# Fitting a nanobody to Imm1

How does a binder cover exposed aromatic and aliphatic side chains while satisfying the charges and strand edges around them? That is the problem posed by this site on Imm1, an immunity protein from Rhodobacterales. All structures and outcomes here are computed, not measured, and real binding may differ.

Target: MQVTINGEPHSLTGVKEAERLLAQIEQTDDLEIWASEGDGSSLCALFNRHRGWLMFLRFEGDAGFSSRNPLKEESEGPEEIFVLSNGQVDSYPSSWTMERKIVFDAFLEFVTSGRRPANVDWHDDT

Starting nanobody: QVQLVETGGGLVQPGGSLRLSCTASGFTGGFRLATWYRQAPGKQRELVAVINSPAGSTNYTDSVRGRFTISRDNTKNMVYLQMNSLKPEDTAVYYCNVNSRDSWGQGTQVTVSS

The two are predicted to dock like this:
């Protein structure tokens, strides 16, 4: 499993290695994390201090699937701001974001199973 | 909320070119996903081109690959579709979308006819 964290590459070979890596970065506010599977699929997780967001791609160039939070109304609250590793600033409705713990758990699920995380409400962007 | 305005359509002869523009507003910061769709009369809307900014990738439906180029200007929240070697089969209303939001513009008509 190939993983990048804020643009820095990592090769992971098991669950313990993945858990250690995530524990090391858990306290970092701004994160852009990618995991790529050999079948061409990938998962992107973005974090700020408060929230996280997910995107799943079936293949390179896919429009993909992005997370939604059914516990929040789309019109509720200000948008969440994410700083990407290249300095780009993106914003998304807070109704697309989840607690950081949920996003870390989903990322770990992808790294260990290679499948789109099941405990995420996905919007089909395709 | 998010508003999308498509411009640049028109009537063009086969083999001609057009450049479509999409202005996205109603949000702060950039956007990571931009798409162009088209819909011909009596047909379903189809995906034409994708640009995924964090992924740094583009993709196209087979019928336009090599002829159309999607691009964006992050500083202006603009999305473009350069359409070259146009064919009558490209005749449709073209729509853009950003971050797969539930807002749509009016679209811009492209008509390829001799």
């Amino acid at each position: 499993m190939q993983v990048t964290i804020n643009g820095e590459p990592h090769s992971l070979t098991g669950v313990k290695e993945a858990e250690r890596l995530l524990a090391q970065i858990e306290q970092t506010d701004d994160l852009e994390i990618w995991a790529s599977e050999g079948d061409g699929s990938s998962l992107c997780a973005l974090f700020n201090r408060h929230r996280g967001w997910l995107m799943f791609l079936r293949f390179e160039g896919d429009a993909g699937f992005s997370s939604r939070n059914p516990l929040k109304e789309e019109s509720e609250g200000p948008e969440e701001i994410f700083v990407l590793s290249n300095g780009q600033v993106d914003s998304y409705p807070s109704s697309w974001t989840m607690e950081r713990k949920i996003v870390f758990d989903a990322f770990l699920e992808f790294v260990t199973s290679g499948r789109r995380p099941a405990n995420v409400d996905w919007h089909d962007d395709t | 909320q998010v508003q999308l305005v498509e411009t640049g359509g028109g009537l063009v002869q086969p083999g001609g070119s057009l450049r479509l523009s999409c202005t996205a507003s109603g949000f702060t910061g950039g956007f990571r996903l931009a798409t162009w769709y088209r819909q011909a009369p009596g047909k379903q809307r189809e995906l034409v081109a994708v640009i995924n900014s964090p992924a740094g990738s583009t993709n196209y439906t087979d019928s336009v690959r090599g002829r159309f180029t999607i691009s964006r200007d992050n500083t202006k929240n603009m999305v473009y579709l350069q359409m070259n070697s146009l064919k009558p089969e490209d005749t449709a209303v073209y729509y853009c979308n950003v971050n797969s939001r539930d807002s749509w513009g009016q679209g811009t008509q492209v008509t390829v006819s001799s």

Numbering is sequential along each chain, not by an antibody scheme. Substituted residues are the nanobody's, and their partners are the target's. Each step is compared with the reference, the best design so far, initially the starting nanobody.

## Arg32 to Glu

Arg32, in CDR1, lies against target Trp53, Met55 and Tyr92 and forms a salt bridge with Asp125. Would Glu be a setback?

Prediction: Yes, binding worsens sharply. No reliable pose emerges, probably because a carboxylate repels Asp125 and suits the aromatic surroundings poorly.

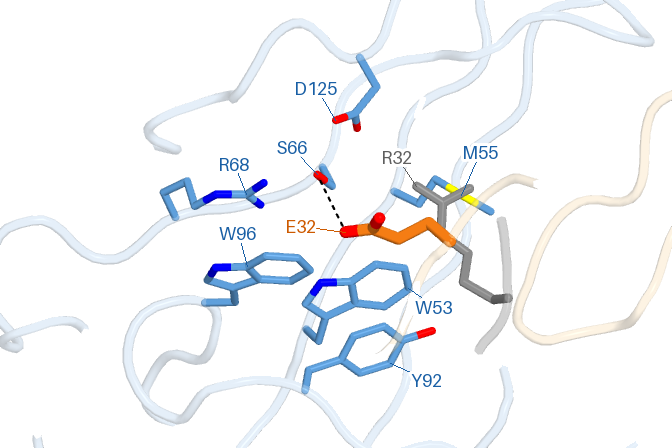
Arg32 to Glu near Trp53, Tyr92 and Asp125, with old side chain gray, new orange and target residues blue. The close-ups each come from a single predicted structure, whose polar contacts are dashed; a bond that most other predictions lack is treated as absent in the text.

## Ser100 to Ile, Arg101 to Asn

In CDR3, Ser100 hydrogen-bonds to target Asp125, while Arg101 pairs with Glu79 and touches Pro93. Does this variant outperform the reference?

Prediction: No, they bind alike, and the reference stays. Ile100 only grazes Asp125 and Asn101 has no lasting partner, suggesting that both polar links are dispensable.

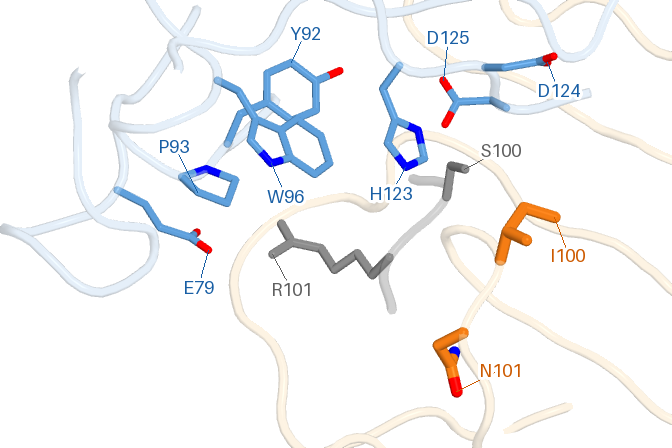
Ser100 to Ile and Arg101 to Asn near Glu79 and Asp125.

## Arg32 to Tyr, Ser53 to Thr, Ser100 to Ala

Arg32 and Ser100 both engage target Asp125; Ser53, in CDR2, brushes Gln88. Do these substitutions strengthen, weaken or preserve binding?

Prediction: They strengthen it, giving a new reference. Tyr32 nestles against target Trp53, Tyr92 and Trp96 and hydrogen-bonds to Ser66, Arg68 and Asp125. Thr53 rests on Gln88, and Ala100 on Asp125. A ring among rings plausibly helps, but no substitution can be credited alone.

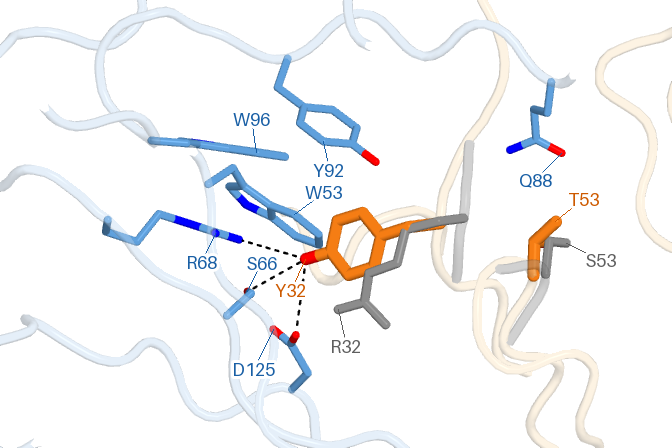
Arg32 to Tyr and Ser53 to Thr with Trp53, Gln88, Tyr92 and Trp96.

## Leu33 to Lys, Thr53 to Phe

Leu33, in CDR1, touches target Ala63 and Asp125; Thr53 touches Gln88. Would this pair be a step backward?

Prediction: Yes, a large one. Lys33 keeps its neighbors and adds a hydrogen bond to the Asp125 backbone, but Phe53 finds no stable contact. Burying a charge or misplacing a bulky ring could be responsible.

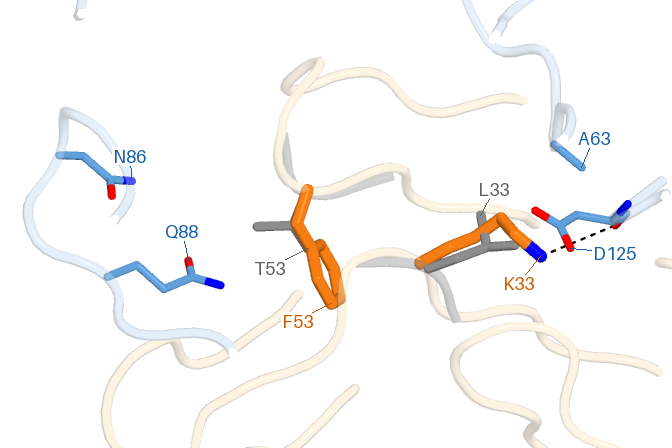
Leu33 to Lys and Thr53 to Phe near Ala63, Gln88 and Asp125.

## Val50 to Leu, Pro54 to Asn, Ala55 to Val

In CDR2, Val50 meets target Ala63, Pro54 meets Met55 and Leu84, and Ala55 meets Trp34. Does the variant bind better than the reference?

Prediction: No, far worse, with no dependable pose. Polar Asn may be unwelcome on this greasy patch, or the other two may crowd it.

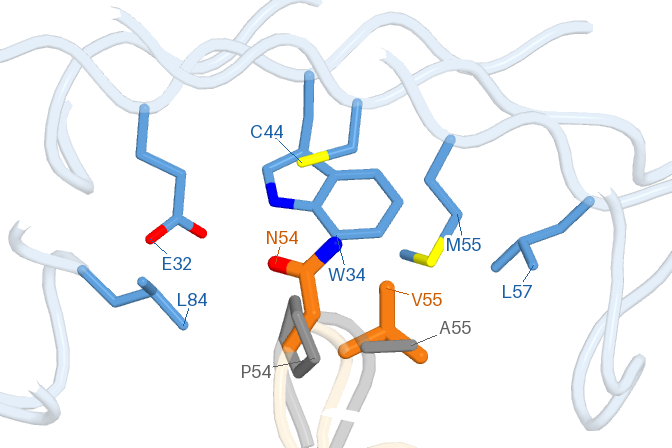
Pro54 to Asn and Ala55 to Val, overlaid on the earlier pose, near Trp34, Met55 and Leu84.

## Thr28 to Asn, Tyr32 to Lys, Arg101 to Asn

Thr28, in CDR1, hydrogen-bonds to target Ser91, and Tyr32 sits among the aromatics. Arg101 now pairs with Glu74 and touches Trp96. What is the best estimate for binding?

Prediction: It weakens greatly, and the pose becomes uncertain. Asn101 was tolerated earlier, so suspicion falls on losing the ring or the Thr28 hydroxyl.

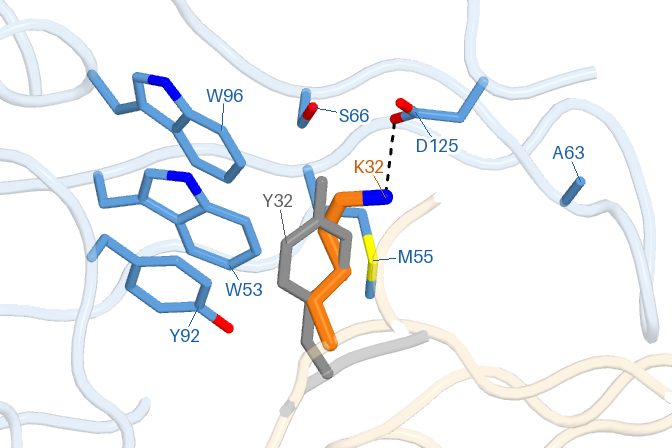
Tyr32 to Lys near Trp53, Tyr92 and Trp96.

## Pro54 to Leu, Arg101 to Thr

Pro54 touches target Met55 and Leu84; Arg101 touches Glu74 and Trp96. Would replacing both set the binder back?

Prediction: No, it is a step forward and becomes the reference. Leu54 reaches target Glu32, Trp34, Cys44, Leu46, Trp53, Met55 and Leu84. Thr101 makes no steady contact, and Tyr32 loses Ser66 and Arg68. Filling a largely hydrophobic pocket is the likely benefit, although Leu54 is not tested alone.

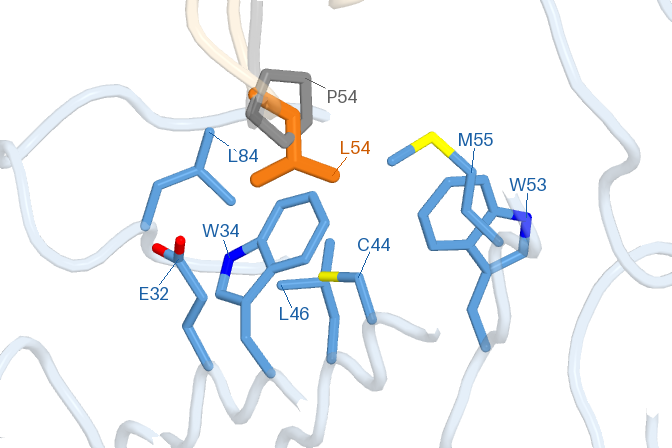
Pro54 to Leu among Trp34, Cys44, Leu46, Met55 and Leu84.

## Gly29 to Ser, Asn52 to Phe, Thr53 to Ser

The backbone of Gly29, in CDR1, hydrogen-bonds to target Ser91. In CDR2, Asn52 skims Met55, Leu57 and Asp62, and Thr53 skims Gln88. Does this variant beat the reference?

Prediction: No, it binds far worse, without a convincing pose. Ser53 was present at the start, so crowding by Phe52 is a likelier cause.

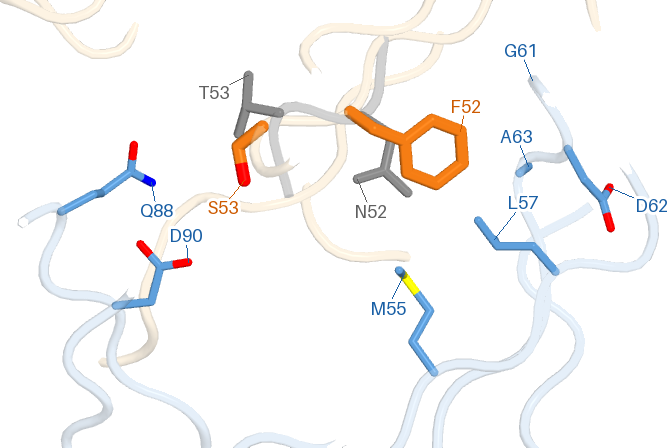
Asn52 to Phe and Thr53 to Ser, overlaid on the earlier pose, near Met55, Leu57 and Gln88.

## Leu33 to Asn, Thr53 to Ile

Leu33 leans on target Asp125, and Thr53 lightly touches Gln88. Is binding strengthened, weakened or preserved?

Prediction: Greatly weakened, with no trustworthy pose. The loss of a nonpolar side chain at 33 or of a hydroxyl beside Gln88 may matter.

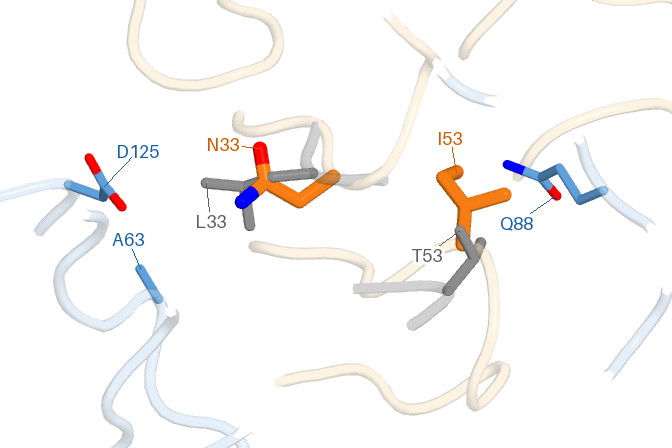
Leu33 to Asn and Thr53 to Ile, overlaid on the earlier pose, near Gln88 and Asp125.

## Thr28 to His, Tyr32 to Gln, Leu33 to Phe

Thr28 hydrogen-bonds to target Glu79 and Ser91, Tyr32 contacts Trp53, Met55 and Tyr92, and Leu33 contacts Asp125. Would these substitutions be a step backward?

Prediction: Yes, binding worsens greatly. His28 loses those hydrogen bonds, Gln32 lies against Asp90 and Tyr92, and Phe33 takes over target Trp53. The Gly29 backbone bond and Ala55 contact also vanish, suggesting that the loops sit differently.

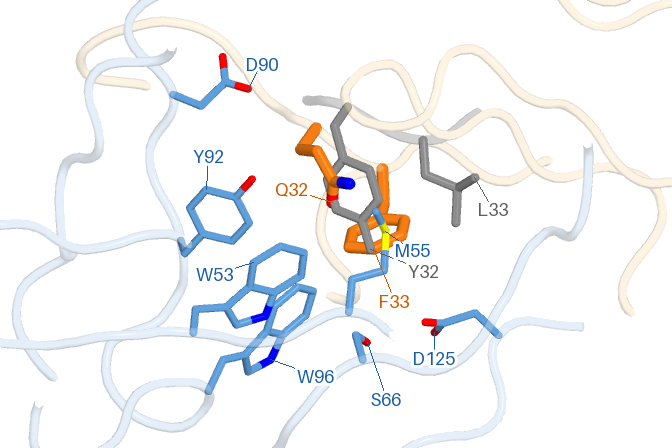
Tyr32 to Gln and Leu33 to Phe near Trp53, Asp90 and Tyr92.

## Ala34 to Ser

Nanobody Ala34, in CDR1, has no regular contact with the target. Does the Ser variant outperform the reference?

Prediction: Yes, it binds better and becomes the reference. Ser34 also stays clear of the target, and the Gly29 backbone bond disappears, so the contacts do not explain the gain.

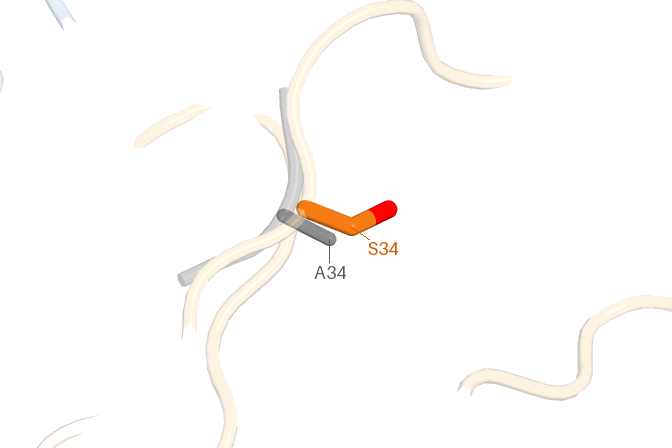
Ala34 to Ser, with no target residue close enough to draw.

## Tyr32 to His

Tyr32 rests against target Trp53, Met55 and Tyr92. What does His do to binding?

Prediction: It preserves it, and Tyr stays. His32 touches Trp53 and hydrogen-bonds to Tyr92, while the Gly29 and Gly30 backbones bond to Ser91. A smaller ring apparently suffices.

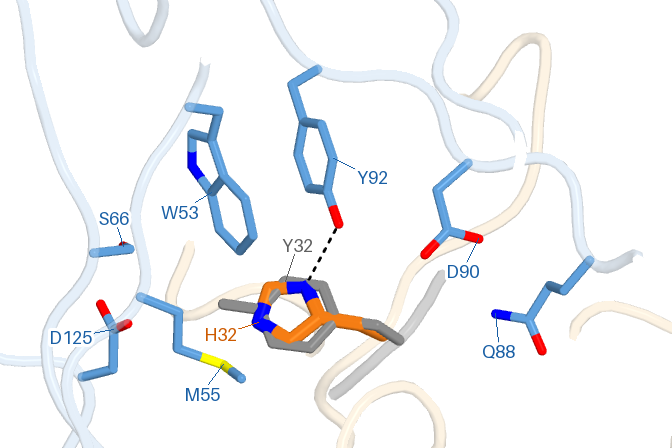
Tyr32 to His beside Trp53, Met55 and Tyr92.

## Gly29 to Leu

Gly29 just brushes target Val89 and Ser91. Would Leu be a setback?

Prediction: No, more like standing still, and Gly is kept. Leu29 covers Ile81, Val89, Asp90 and Ser91, perhaps gaining in packing what it costs in backbone freedom.

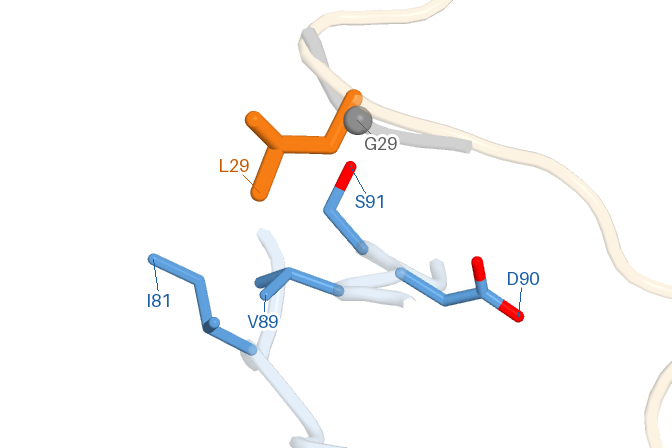
Gly29 to Leu by Ile81, Val89, Asp90 and Ser91.

## Gly29 to Ile, Phe31 to Trp

Gly29 skirts target Val89 and Ser91; the Phe31 backbone, also in CDR1, hydrogen-bonds to Gln88 and Asp90. Does this variant bind better?

Prediction: No, about equally, so the reference stands. Ile29 meets Ile81 and Val89 and bonds through its backbone to Ser91, while Trp31 keeps only the Gln88 bond. Backbone contacts may matter more here than side chains.

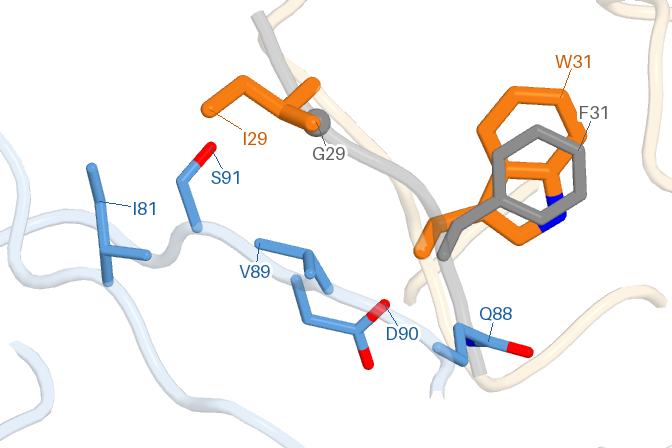
Gly29 to Ile and Phe31 to Trp along Gln88 to Ser91.

## Ala100 to Ser

Ala100 sits against target Asp125. Does restoring Ser strengthen, weaken or preserve binding?

Prediction: It preserves it, and Ala remains. The hydrogen bond to Asp125 returns, but probably just replaces one to water.

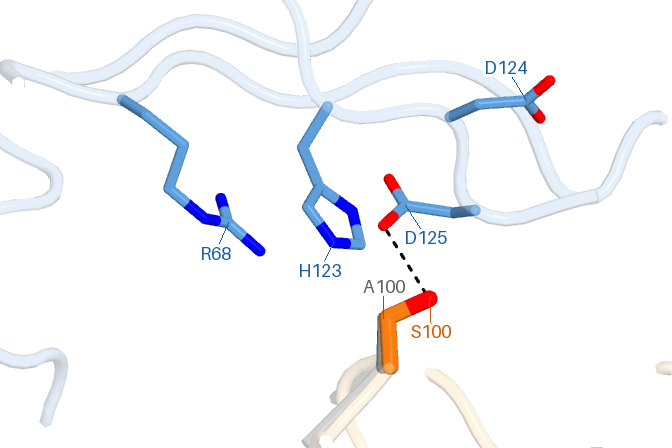
Ala100 to Ser beside Asp125.

## Asn52 to Leu

Asn52 makes glancing contact with target Met55, Leu57 and Asp62. Would Leu be a step backward?

Prediction: Yes, a large one. Leu52 presses on Met55 and Leu57, and Tyr32 regains its Ser66 bond, but Leu54 loses target Glu32 and Cys44. A larger nonpolar neighbor may shift Leu54 in its pocket, consistent with the Phe52 variant.

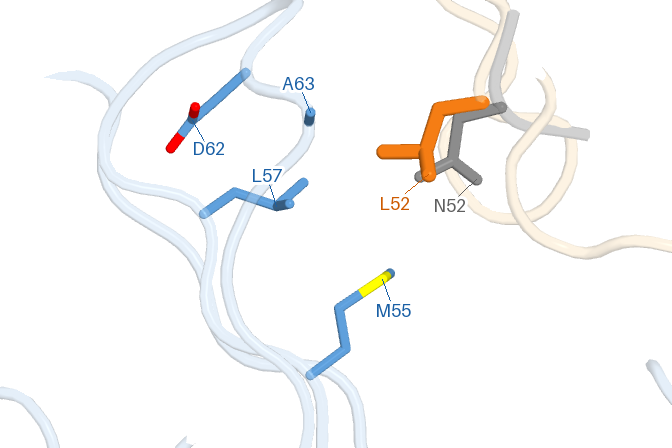
Asn52 to Leu near Met55, Leu57 and Asp62.

## Leu33 to Val, Asn99 to Gly

Leu33 touches target Asp125, and Asn99, in CDR3, touches Trp96. Does this variant outperform the reference?

Prediction: No, it binds worse. Val33 contacts Ala63 instead, and Gly99 scarcely reaches Trp96. Lost packing may outweigh the new contacts, which include a hydrogen bond from nanobody Tyr37 to the Thr126 backbone.

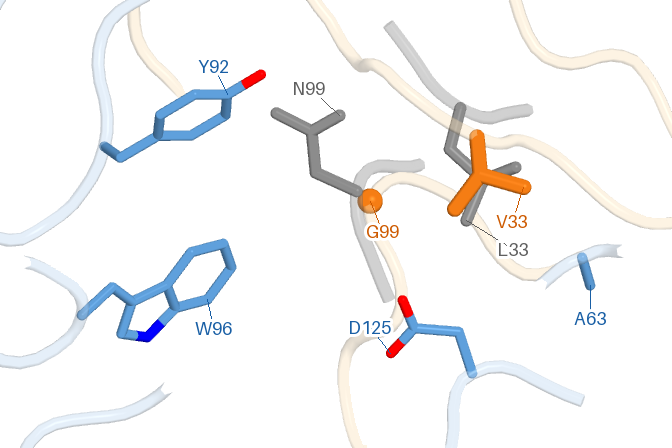
Leu33 to Val and Asn99 to Gly near Ala63, Trp96 and Asp125.

## What does this target want?

The best design is the reference set by Ala34 to Ser. It carries Tyr32, Ser34, Thr53, Leu54, Ala100 and Thr101, and is predicted to bind far better than the start, in a confidently modelled pose.

Final nanobody: QVQLVETGGGLVQPGGSLRLSCTASGFTGGFYLSTWYRQAPGKQRELVAVINTLAGSTNYTDSVRGRFTISRDNTKNMVYLQMNSLKPEDTAVYYCNVNATDSWGQGTQVTVSS

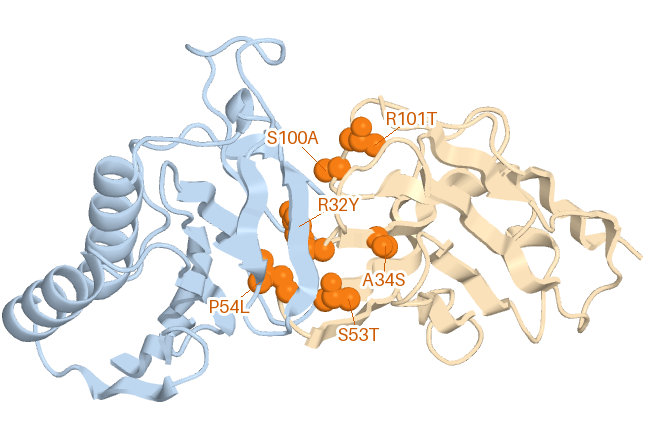
The final complex, target pale blue and nanobody pale orange, with side chains that differ from the start as orange spheres.

The predictions favor two anchors on the nanobody: a ring at 32, Tyr or His, against target Trp53 and Tyr92, and Leu54 in the pocket lined by target Trp34, Cys44, Leu46, Met55 and Leu84. Around them, Thr28, Thr53 and the CDR1 backbone hydrogen-bond along the target's Gln88 to Ser91 strand. Ser34 is favored for reasons that remain unclear.

The predictions also favor keeping Leu33, Asn99 and a small hydroxyl-bearing residue at 53, though these change only in combinations. Positions 29, 100 and 101 are more forgiving. The predictions argue against Glu at 32, large hydrophobic residues at 52, and assuming that an added contact will improve predicted binding.